Fitting a minibinder to a bacterial flavin reductase domain

The site on this target, a bacterial NADPH-dependent FMN reductase-like domain, mixes tryptophans, tyrosines and prolines with charged side chains and loop backbone. A binder has to cover the greasy parts without leaving polar groups buried and unpaired. Every structure and binding verdict here comes from computation, and none has been measured.

Target sequence: MKTVVIKEVQGRKVEAAYTLDFTERKVKGCIGCWTCWWTTPGRCAFKDLEDFYHEYITADKAIYFSKVSKGFVSSNLKTLFDRMLPLYLPYISYDTGESMHVKRYERYPDIEFYYESEFEDEDSRKIFVDYINRVFYQFHNKNVTVKPIEEFVSEGGC

Starting binder, a 77-residue minibinder: NRADFEEIKRILERIQELDQQGAPAAEVRPLAYELERVMFRFFRDGSGSAADRRTALDIHEQAARIWYRLGVLLVDQ

In silico complex, binder last:
């Protein structure tokens, strides 16, 4: 099993083939240039995520350790979601009755998404969880688990 | 447009031929890029019927299944 980790928090050691660690690095925002659709299909003009794209699309599972900013995703995570376009075709599908990205690859990793539980109330948490589930549904990740970060259990323990 | 739609079909046929001949991934990779570019032009121009667009997506899926099995990942370069 190949696992990649995307983290916005300190700690949370997980054995992974690759870790995208937002406590250590920044990622450039998408500029809408269409390079990944036309000039070099499947590859972004920016090189800061080239390792991530390879490791992600070849992974069986992606684990997110996410901050919650005023009931919503952080700017880092929003930027990452915008930067996922090279992994998809430039078309939109309504076959499901909803707006969907069209797959470039046969499969995408399963998702385990752990969030810091900093919500004003339960309704705000439900809206956030629904949003995260919808994002990964639209990105064609097949199995998606969204849980408070306190529920994460490290396999290697201790 | 119609020319792009026919080109999409021809590229799949060429990829299938290379696959059957046991060609290396390096020979298939340029065709994968070409298919992606022609697909983008075809959809951007908006001239195809709904049936043609569905067929083009099916063709892409068939071609991509071949090149990914051969180890071609478009994120790599």
């Amino acid at each position: 099993m190949k696992t990649v980790v995307i983290k916005e928090v300190q700690g949370r050691k997980v054995e992974a083939a690759y870790t995208l660690d937002f406590t250590e690095r920044k990622v450039k925002g998408c500029i809408g240039c269409w390079t990944c659709w036309w000039t070099t299909p499947g590859r972004c003009a920016f090189k800061d995520l080239e390792d991530f794209y390879h490791e992600y699309i070849t992974a069986d599972k992606a684990i997110y350790f996410s901050k919650v900013s005023k009931g919503f995703v952080s700017s880092n995570l929003k930027t990452l979601f915008d930067r996922m376009l090279p992994l998809y075709l430039p078309y939109i599908s309504y076959d499901t009755g909803e707006s969907m990205h069209v797959k470039r690859y046969e499969r995408y990793p399963d998702i385990e998404f752990y969030y810091e539980s900093e919500f004003e109330d339960e309704d705000s948490r439900k809206i956030f969880v629904d949003y995260i589930n919808r994002v990964f549904y639209q990105f064609h990740n097949k199995n998606v688990t969204v849980k408070p970060i306190e529920e994460f259990v490290s396999e290697g323990g201790c | 447009n119609r020319a792009d739609f026919e080109e999409i079909k021809r590229i799949l046929e060429r990829i299938q031929e290379l696959d059957q001949q046991g060609a290396p991934a390096a020979e298939v990779r340029p065709l994968a890029y070409e298919l992606e570019r022609v697909m983008f032009r075809f959809f951007r121009d908006g001239s195809g019927s709904a049936a043609d667009r569905r067929t083009a997506l099916d063709i892409h899926e068939q071609a991509a299944r071949i090149w990914y099995r051969l180890g071609v990942l478009l994120v790599d370069q």

Each variant is built on the best design so far and compared with it. Residues belong to the binder unless marked as the target's.

Q: Is Y33R with Y68R favourable for binding? The tyrosines sit in helices 2 and 3, with no reliable contacts because the starting design has no convincing bound arrangement.

A: Yes, it is predicted to be favourable, and both substitutions are kept. R33 lies against target T40 and P41 and hydrogen-bonds to the P41 backbone, while R68 bonds to the backbone of target R104. Arginine's long reach probably suits these loop carbonyls, though neither substitution can be credited alone.

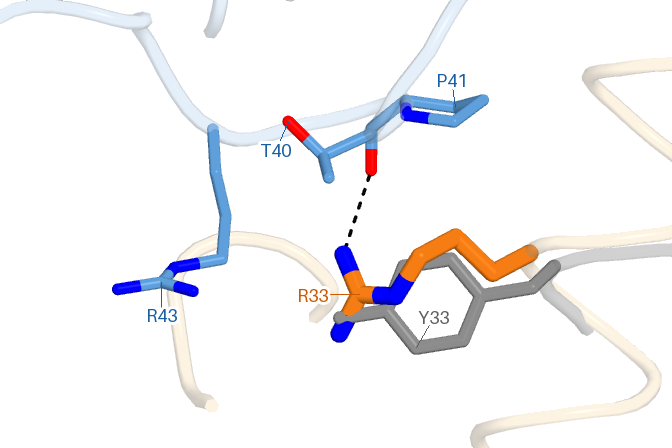
Y33R beside target T40, P41 and R43, with the old side chain gray, the new one orange and target residues blue. Each close-up shows one of several predicted models, with close polar atoms joined by dashes; some don't hold up in repeat predictions, and the text doesn't count them.

Q: True or false: R33Y, R44K, L74E and D76I would cost binding. R33 holds target T40 and P41, and R44 rests on target W34. In the tail, L74 grazes the target loops around P41 and Y105, and D76 hydrogen-bonds to target H54.

A: True, a large loss is predicted, with no dependable pose. Giving up the hydrogen bonds of R33 and D76 could be responsible.

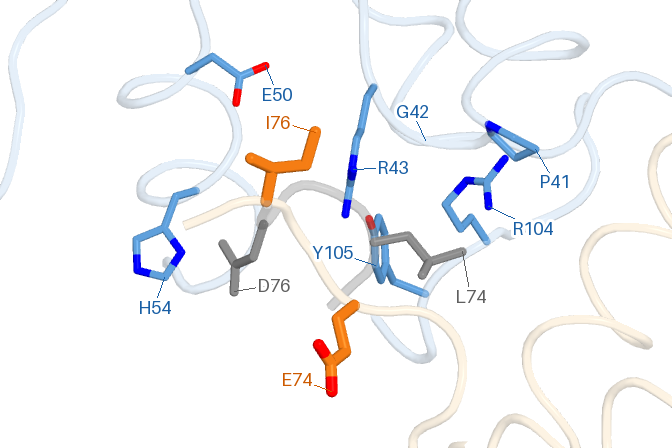
D76I and L74E with target P41, H54, R104 and Y105.

Q: If we make M39A and V75L, do we lose affinity? M39 in helix 2 leans on target Y91. V75 touches target Y53, H54 and Y105, bonding to the last through its backbone.

A: Yes, predicted affinity falls sharply, and the binder finds no settled position. Alanine may leave a gap, or leucine may crowd the valine's niche.

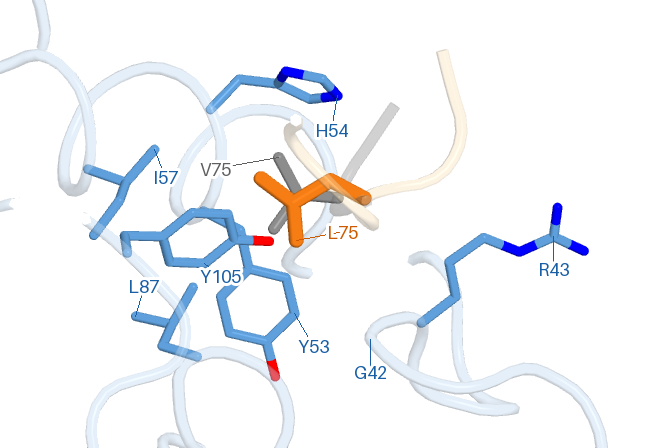
V75L among target Y53, H54, I57 and Y105.

Q: Does a variant with M39L, L57I, W67Y and L73Y bind better or worse? M39 and helix 3's L57 touch target Y91, W67 has no consistent partner, and the tail's L73 meets target Y105.

A: Better, by prediction, and all four are kept. Y73 spreads across target I57, T58 and Y105, and R37 gains packing and a backbone hydrogen bond at target W38. L39 only brushes target Y91, I57 and Y67 make no lasting contact, and R68 and V75 lose their hydrogen bonds. The broader ring at 73 plausibly helps, but its share is uncertain.

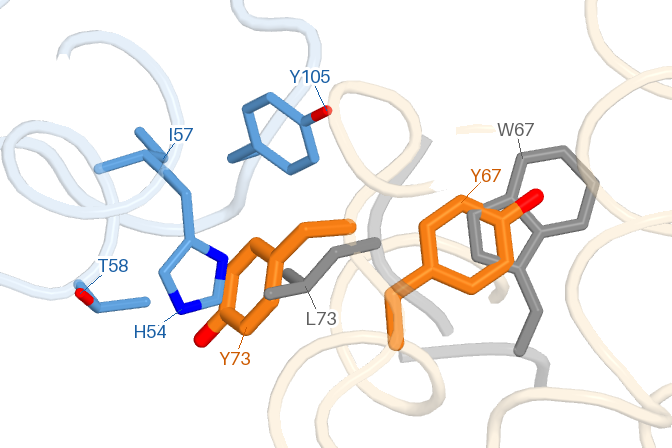
L73Y and W67Y with target H54, I57, T58 and Y105.

Q: Would R33E, R37A, Y73R and V75L be favourable? R33 bonds to target P41 near the like-charged target R43, and R37 bonds to the backbone of target W38 and T39. Y73 covers target I57, T58 and Y105, and V75 touches target Y53 and H54.

A: No, the prediction is strongly unfavourable, with no credible complex. Glutamate might seem a match for target R43, but neither it nor alanine can replace arginine's hydrogen-bond donors. The tail changes may also contribute.

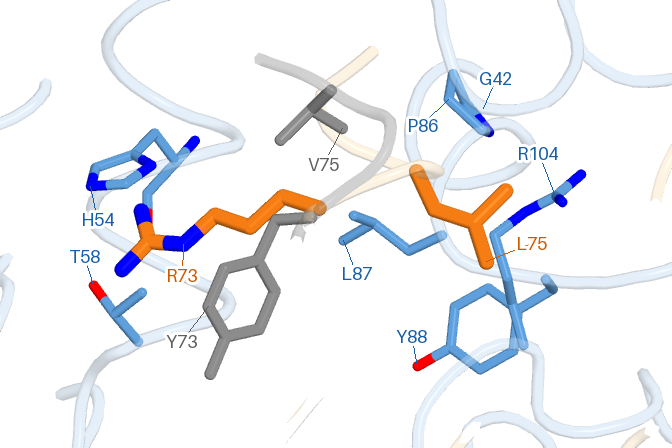
V75L and Y73R laid onto the earlier design's pose, near target H54, T58 and L87.

Q: True or false: E13A and I15L would cost binding. Both positions lie in helix 1, without regular contact with the target.

A: False, the model shows a gain, and both are kept. Neither new residue engages the target, and E36 stops resting on target P41, so contacts do not explain it. Alanine and leucine both favour helices and may steady the fold.

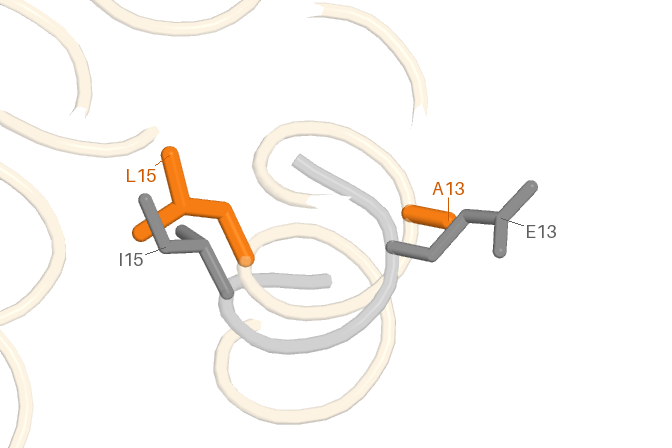
E13A and I15L, with no target residue near enough to draw.

Q: Do we lose affinity with F40L and L74H? F40 in helix 2 nestles among target W34, W37, W38 and P90. L74 rests on target P41 and G42, with a backbone bond to target Y105.

A: Yes, computed affinity drops steeply, and no reliable pose remains. Leucine may underfill the tryptophan cluster, and histidine may be too polar for position 74.

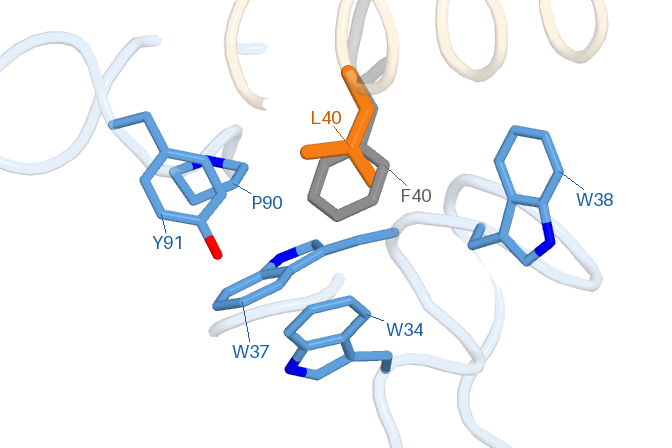
F40L laid onto the earlier design's pose, among target W34, W37, W38 and P90.

Q: Is binding better or worse with E36I and H60L? E36 in helix 2 forms a salt bridge with target R104. H60 in helix 3 touches target L89 and R104 and bonds to the backbone of target K103 and R104.

A: Far worse in the model, which cannot place the binder with confidence. Two hydrocarbon side chains probably leave the polar groups around target R104 without partners.

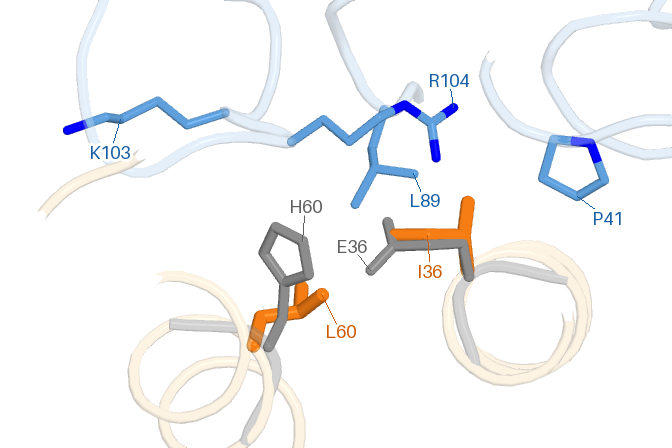
H60L and E36I laid onto the earlier design's pose, by target L89, K103 and R104.

Q: Are A64H, R65V, R68P and D76E favourable? In helix 3, A64 sits against target Y105 and E106, R65 touches E106, and R68 forms a salt bridge with it. D76 bonds to target H54.

A: No, they are predicted to be very unfavourable, leaving no trustworthy arrangement. Proline removes the salt bridge and may disrupt the helix, while histidine may not fit where alanine did.

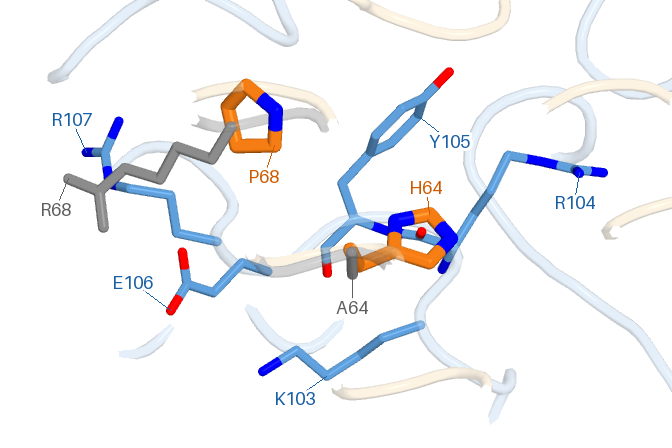
A64H and R68P laid onto the earlier design's pose, beside target Y105, E106 and R107.

Q: True or false: E36S, R37Y, F40Y and R53L would cost binding. E36 pairs with target R104, R37 bonds to target W38 and T39, and F40 fills the tryptophan cluster. R53 in helix 3 has no steady partner.

A: True, predicted binding collapses, along with any definite pose. Losing the salt bridge and arginine's hydrogen bonds could suffice, so the added hydroxyl at 40 cannot be judged separately.

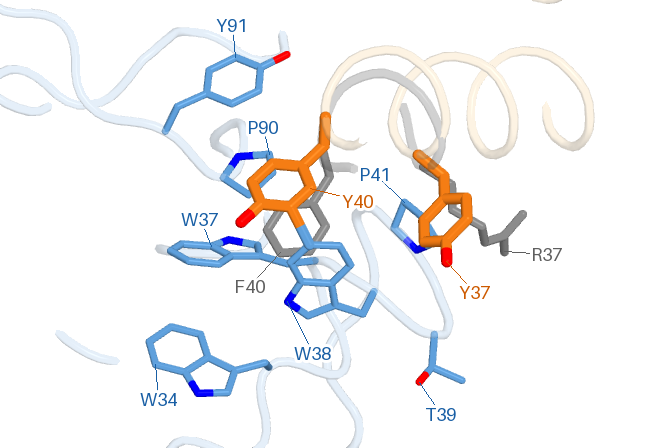
F40Y and R37Y with target W34, W37, W38, T39 and P41.

Q: If we make F40E and R44I, does affinity fall? F40 contacts target W34, W37, W38 and P90, and R44 lies on target W34.

A: Yes, a large fall is predicted, although the binder still docks. E40 touches target W37 and P90 and forms a salt bridge with target R104. I44 meets target W38, which R37 and R41 release. The new charge pair apparently cannot repay the lost packing on the tryptophans.

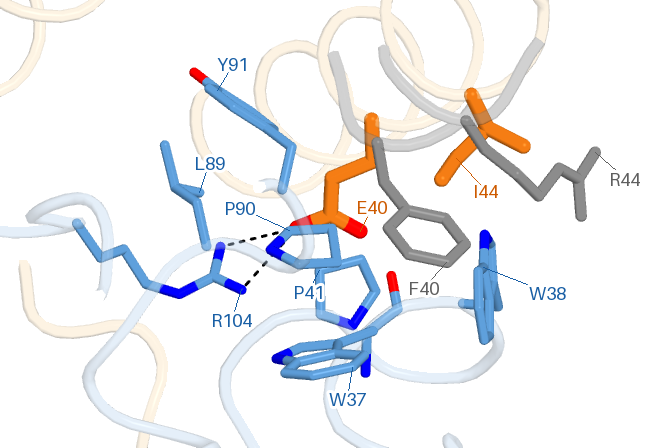
F40E and R44I with target W37, W38, P90 and R104.

Q: Does the F43I and L74V variant bind better or worse? F43 in helix 2 rests on target Y91, and L74 on target P41 and G42.

A: Much worse, as modelled, with no clear docking position. Both replacements are smaller and branch near the backbone, so they may fall short of their partners.

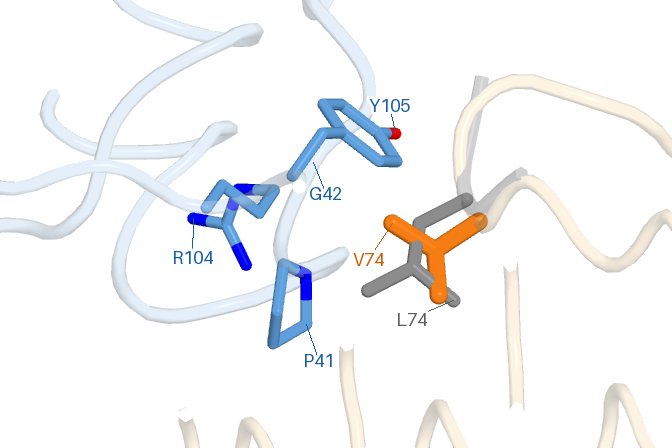
L74V near target P41, G42, R104 and Y105.

Q: Are Y73W and L74M favourable? Y73 covers target I57, T58 and Y105, while L74 touches target P41 and G42 and bonds through its backbone to target Y105.

A: They are predicted to be about neutral and are not kept. W73 covers the same patch. M74 retains the backbone bond but shifts to target R104, and R33 loses its packing on target P41. Another aromatic ring and a flexible nonpolar chain seem to be adequate stand-ins.

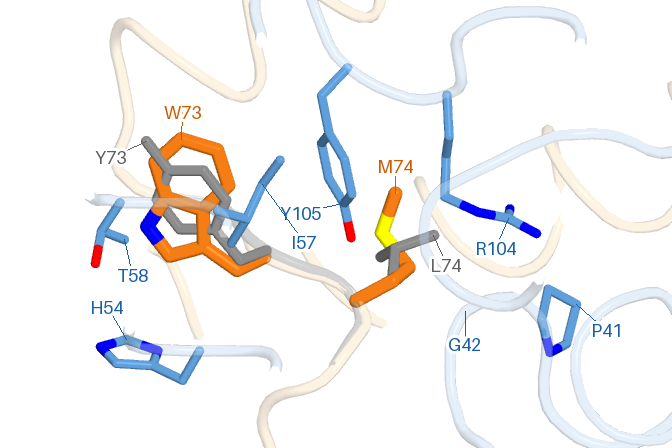
Y73W and L74M with target I57, T58, R104 and Y105.

Q: True or false: R33L, R37V, V72F and L74Y would cost binding. The arginines bond to target backbone at W38, T39 and P41. In the tail, V72 skims target Y105 and L74 rests on target P41 and G42.

A: True, the computed loss is large, and no convincing complex forms. Leucine and valine cannot supply the arginines' hydrogen bonds, and the added rings may crowd the tail.

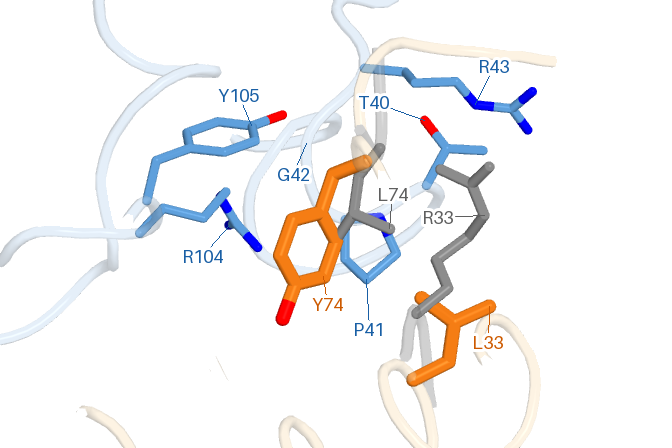
L74Y and R33L with target T40, P41, G42 and Y105.

Q: Do we lose affinity with F43Y alone? F43 contacts target Y91.

A: No, predicted affinity rises greatly, and the substitution is kept. Y43 touches target L89 and V102 as well as Y91. R53 now hydrogen-bonds to target Y91, F40 reaches target L89, and E36 packs against target R104, although H60 loses its bonds to the target backbone. The hydroxyl shows no hydrogen bond to the target, so the benefit probably comes from a fuller fit.

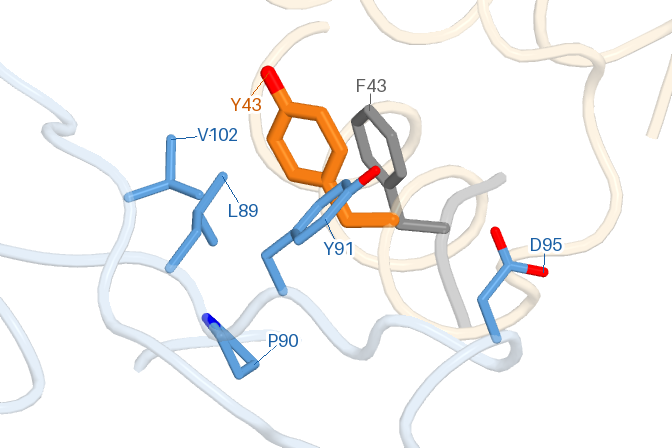
F43Y among target L89, P90, Y91 and V102.

Q: Is binding better or worse with R41Y? R41 in helix 2 lies against target W38.

A: Far worse, according to the prediction. Y41 still touches target W38, but R33 loses its bond to target P41, F40 leaves target L89, and E36 stops packing on target R104. Some contacts form elsewhere, including L74 with target R104. The stiffer ring may nudge helix 2 out of its preferred seat.

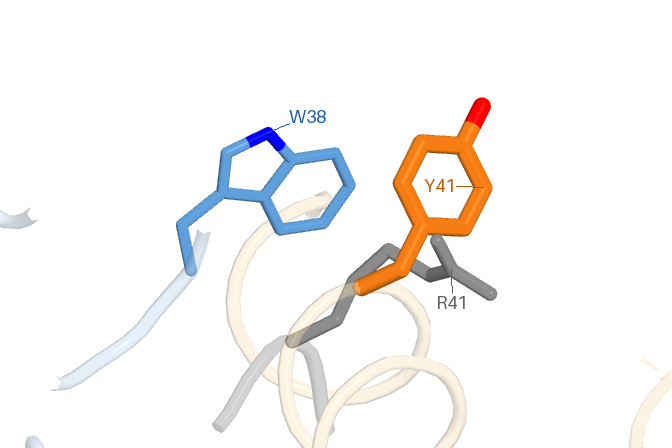
R41Y beside target W38.

Q: Is Y73R favourable on its own? Y73 lies across target I57, T58 and Y105.

A: No, it is predicted to be highly unfavourable, and the pose becomes unreliable. Since leucine, tyrosine and tryptophan all permit docking here, the patch probably needs an uncharged, largely nonpolar cover.

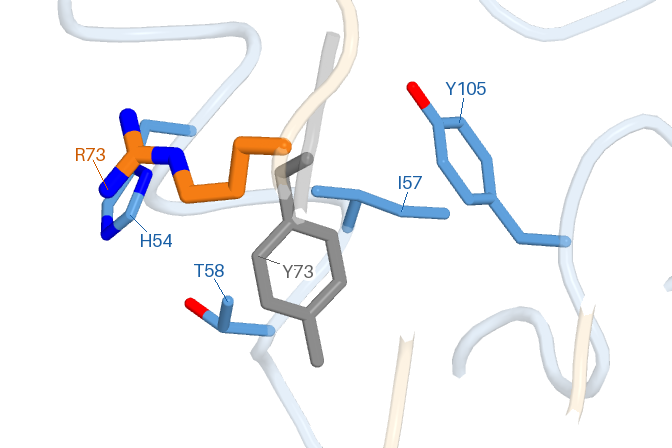
Y73R laid onto the earlier design's pose, near target H54, I57, T58 and Y105.

The best design overall carries E13A, I15L, Y33R, M39L, F43Y, L57I, W67Y, Y68R and L73Y. It has a confidently modelled interface and is predicted to bind far better than the start.

Final sequence: NRADFEEIKRILARLQELDQQGAPAAEVRPLARELERVLFRFYRDGSGSAADRRTAIDIHEQAARIYRRLGVYLVDQ

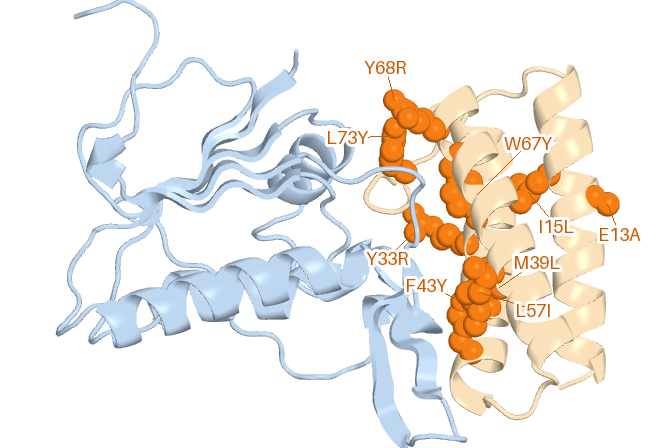
The final complex, with the target pale blue, the binder pale orange and side chains that differ from the start as orange spheres.

The predictions favor aromatic packing bordered by polar contacts. In helix 2, that means phenylalanine at 40 for the target's tryptophans and tyrosine at 43 for target L89, Y91 and V102. Around them, arginines at 33 and 37 bond to target backbone, R41 and R44 lie on the tryptophans, and E36 pairs with target R104. Helix 3 offers R53 to target Y91, H60 to target L89, and a small A64 and charged R68 to target E106. The tail does best with tyrosine or tryptophan at 73, leucine or methionine at 74, valine at 75 and aspartate at 76.

The clearest things to avoid are tyrosine at 41 and arginine at 73, each unfavourable alone in the predictions. Grouped substitutions also argue, less firmly, against shrinking or charging position 40, stripping out the polar side chains at 33, 36 and 37, and putting proline in helix 3.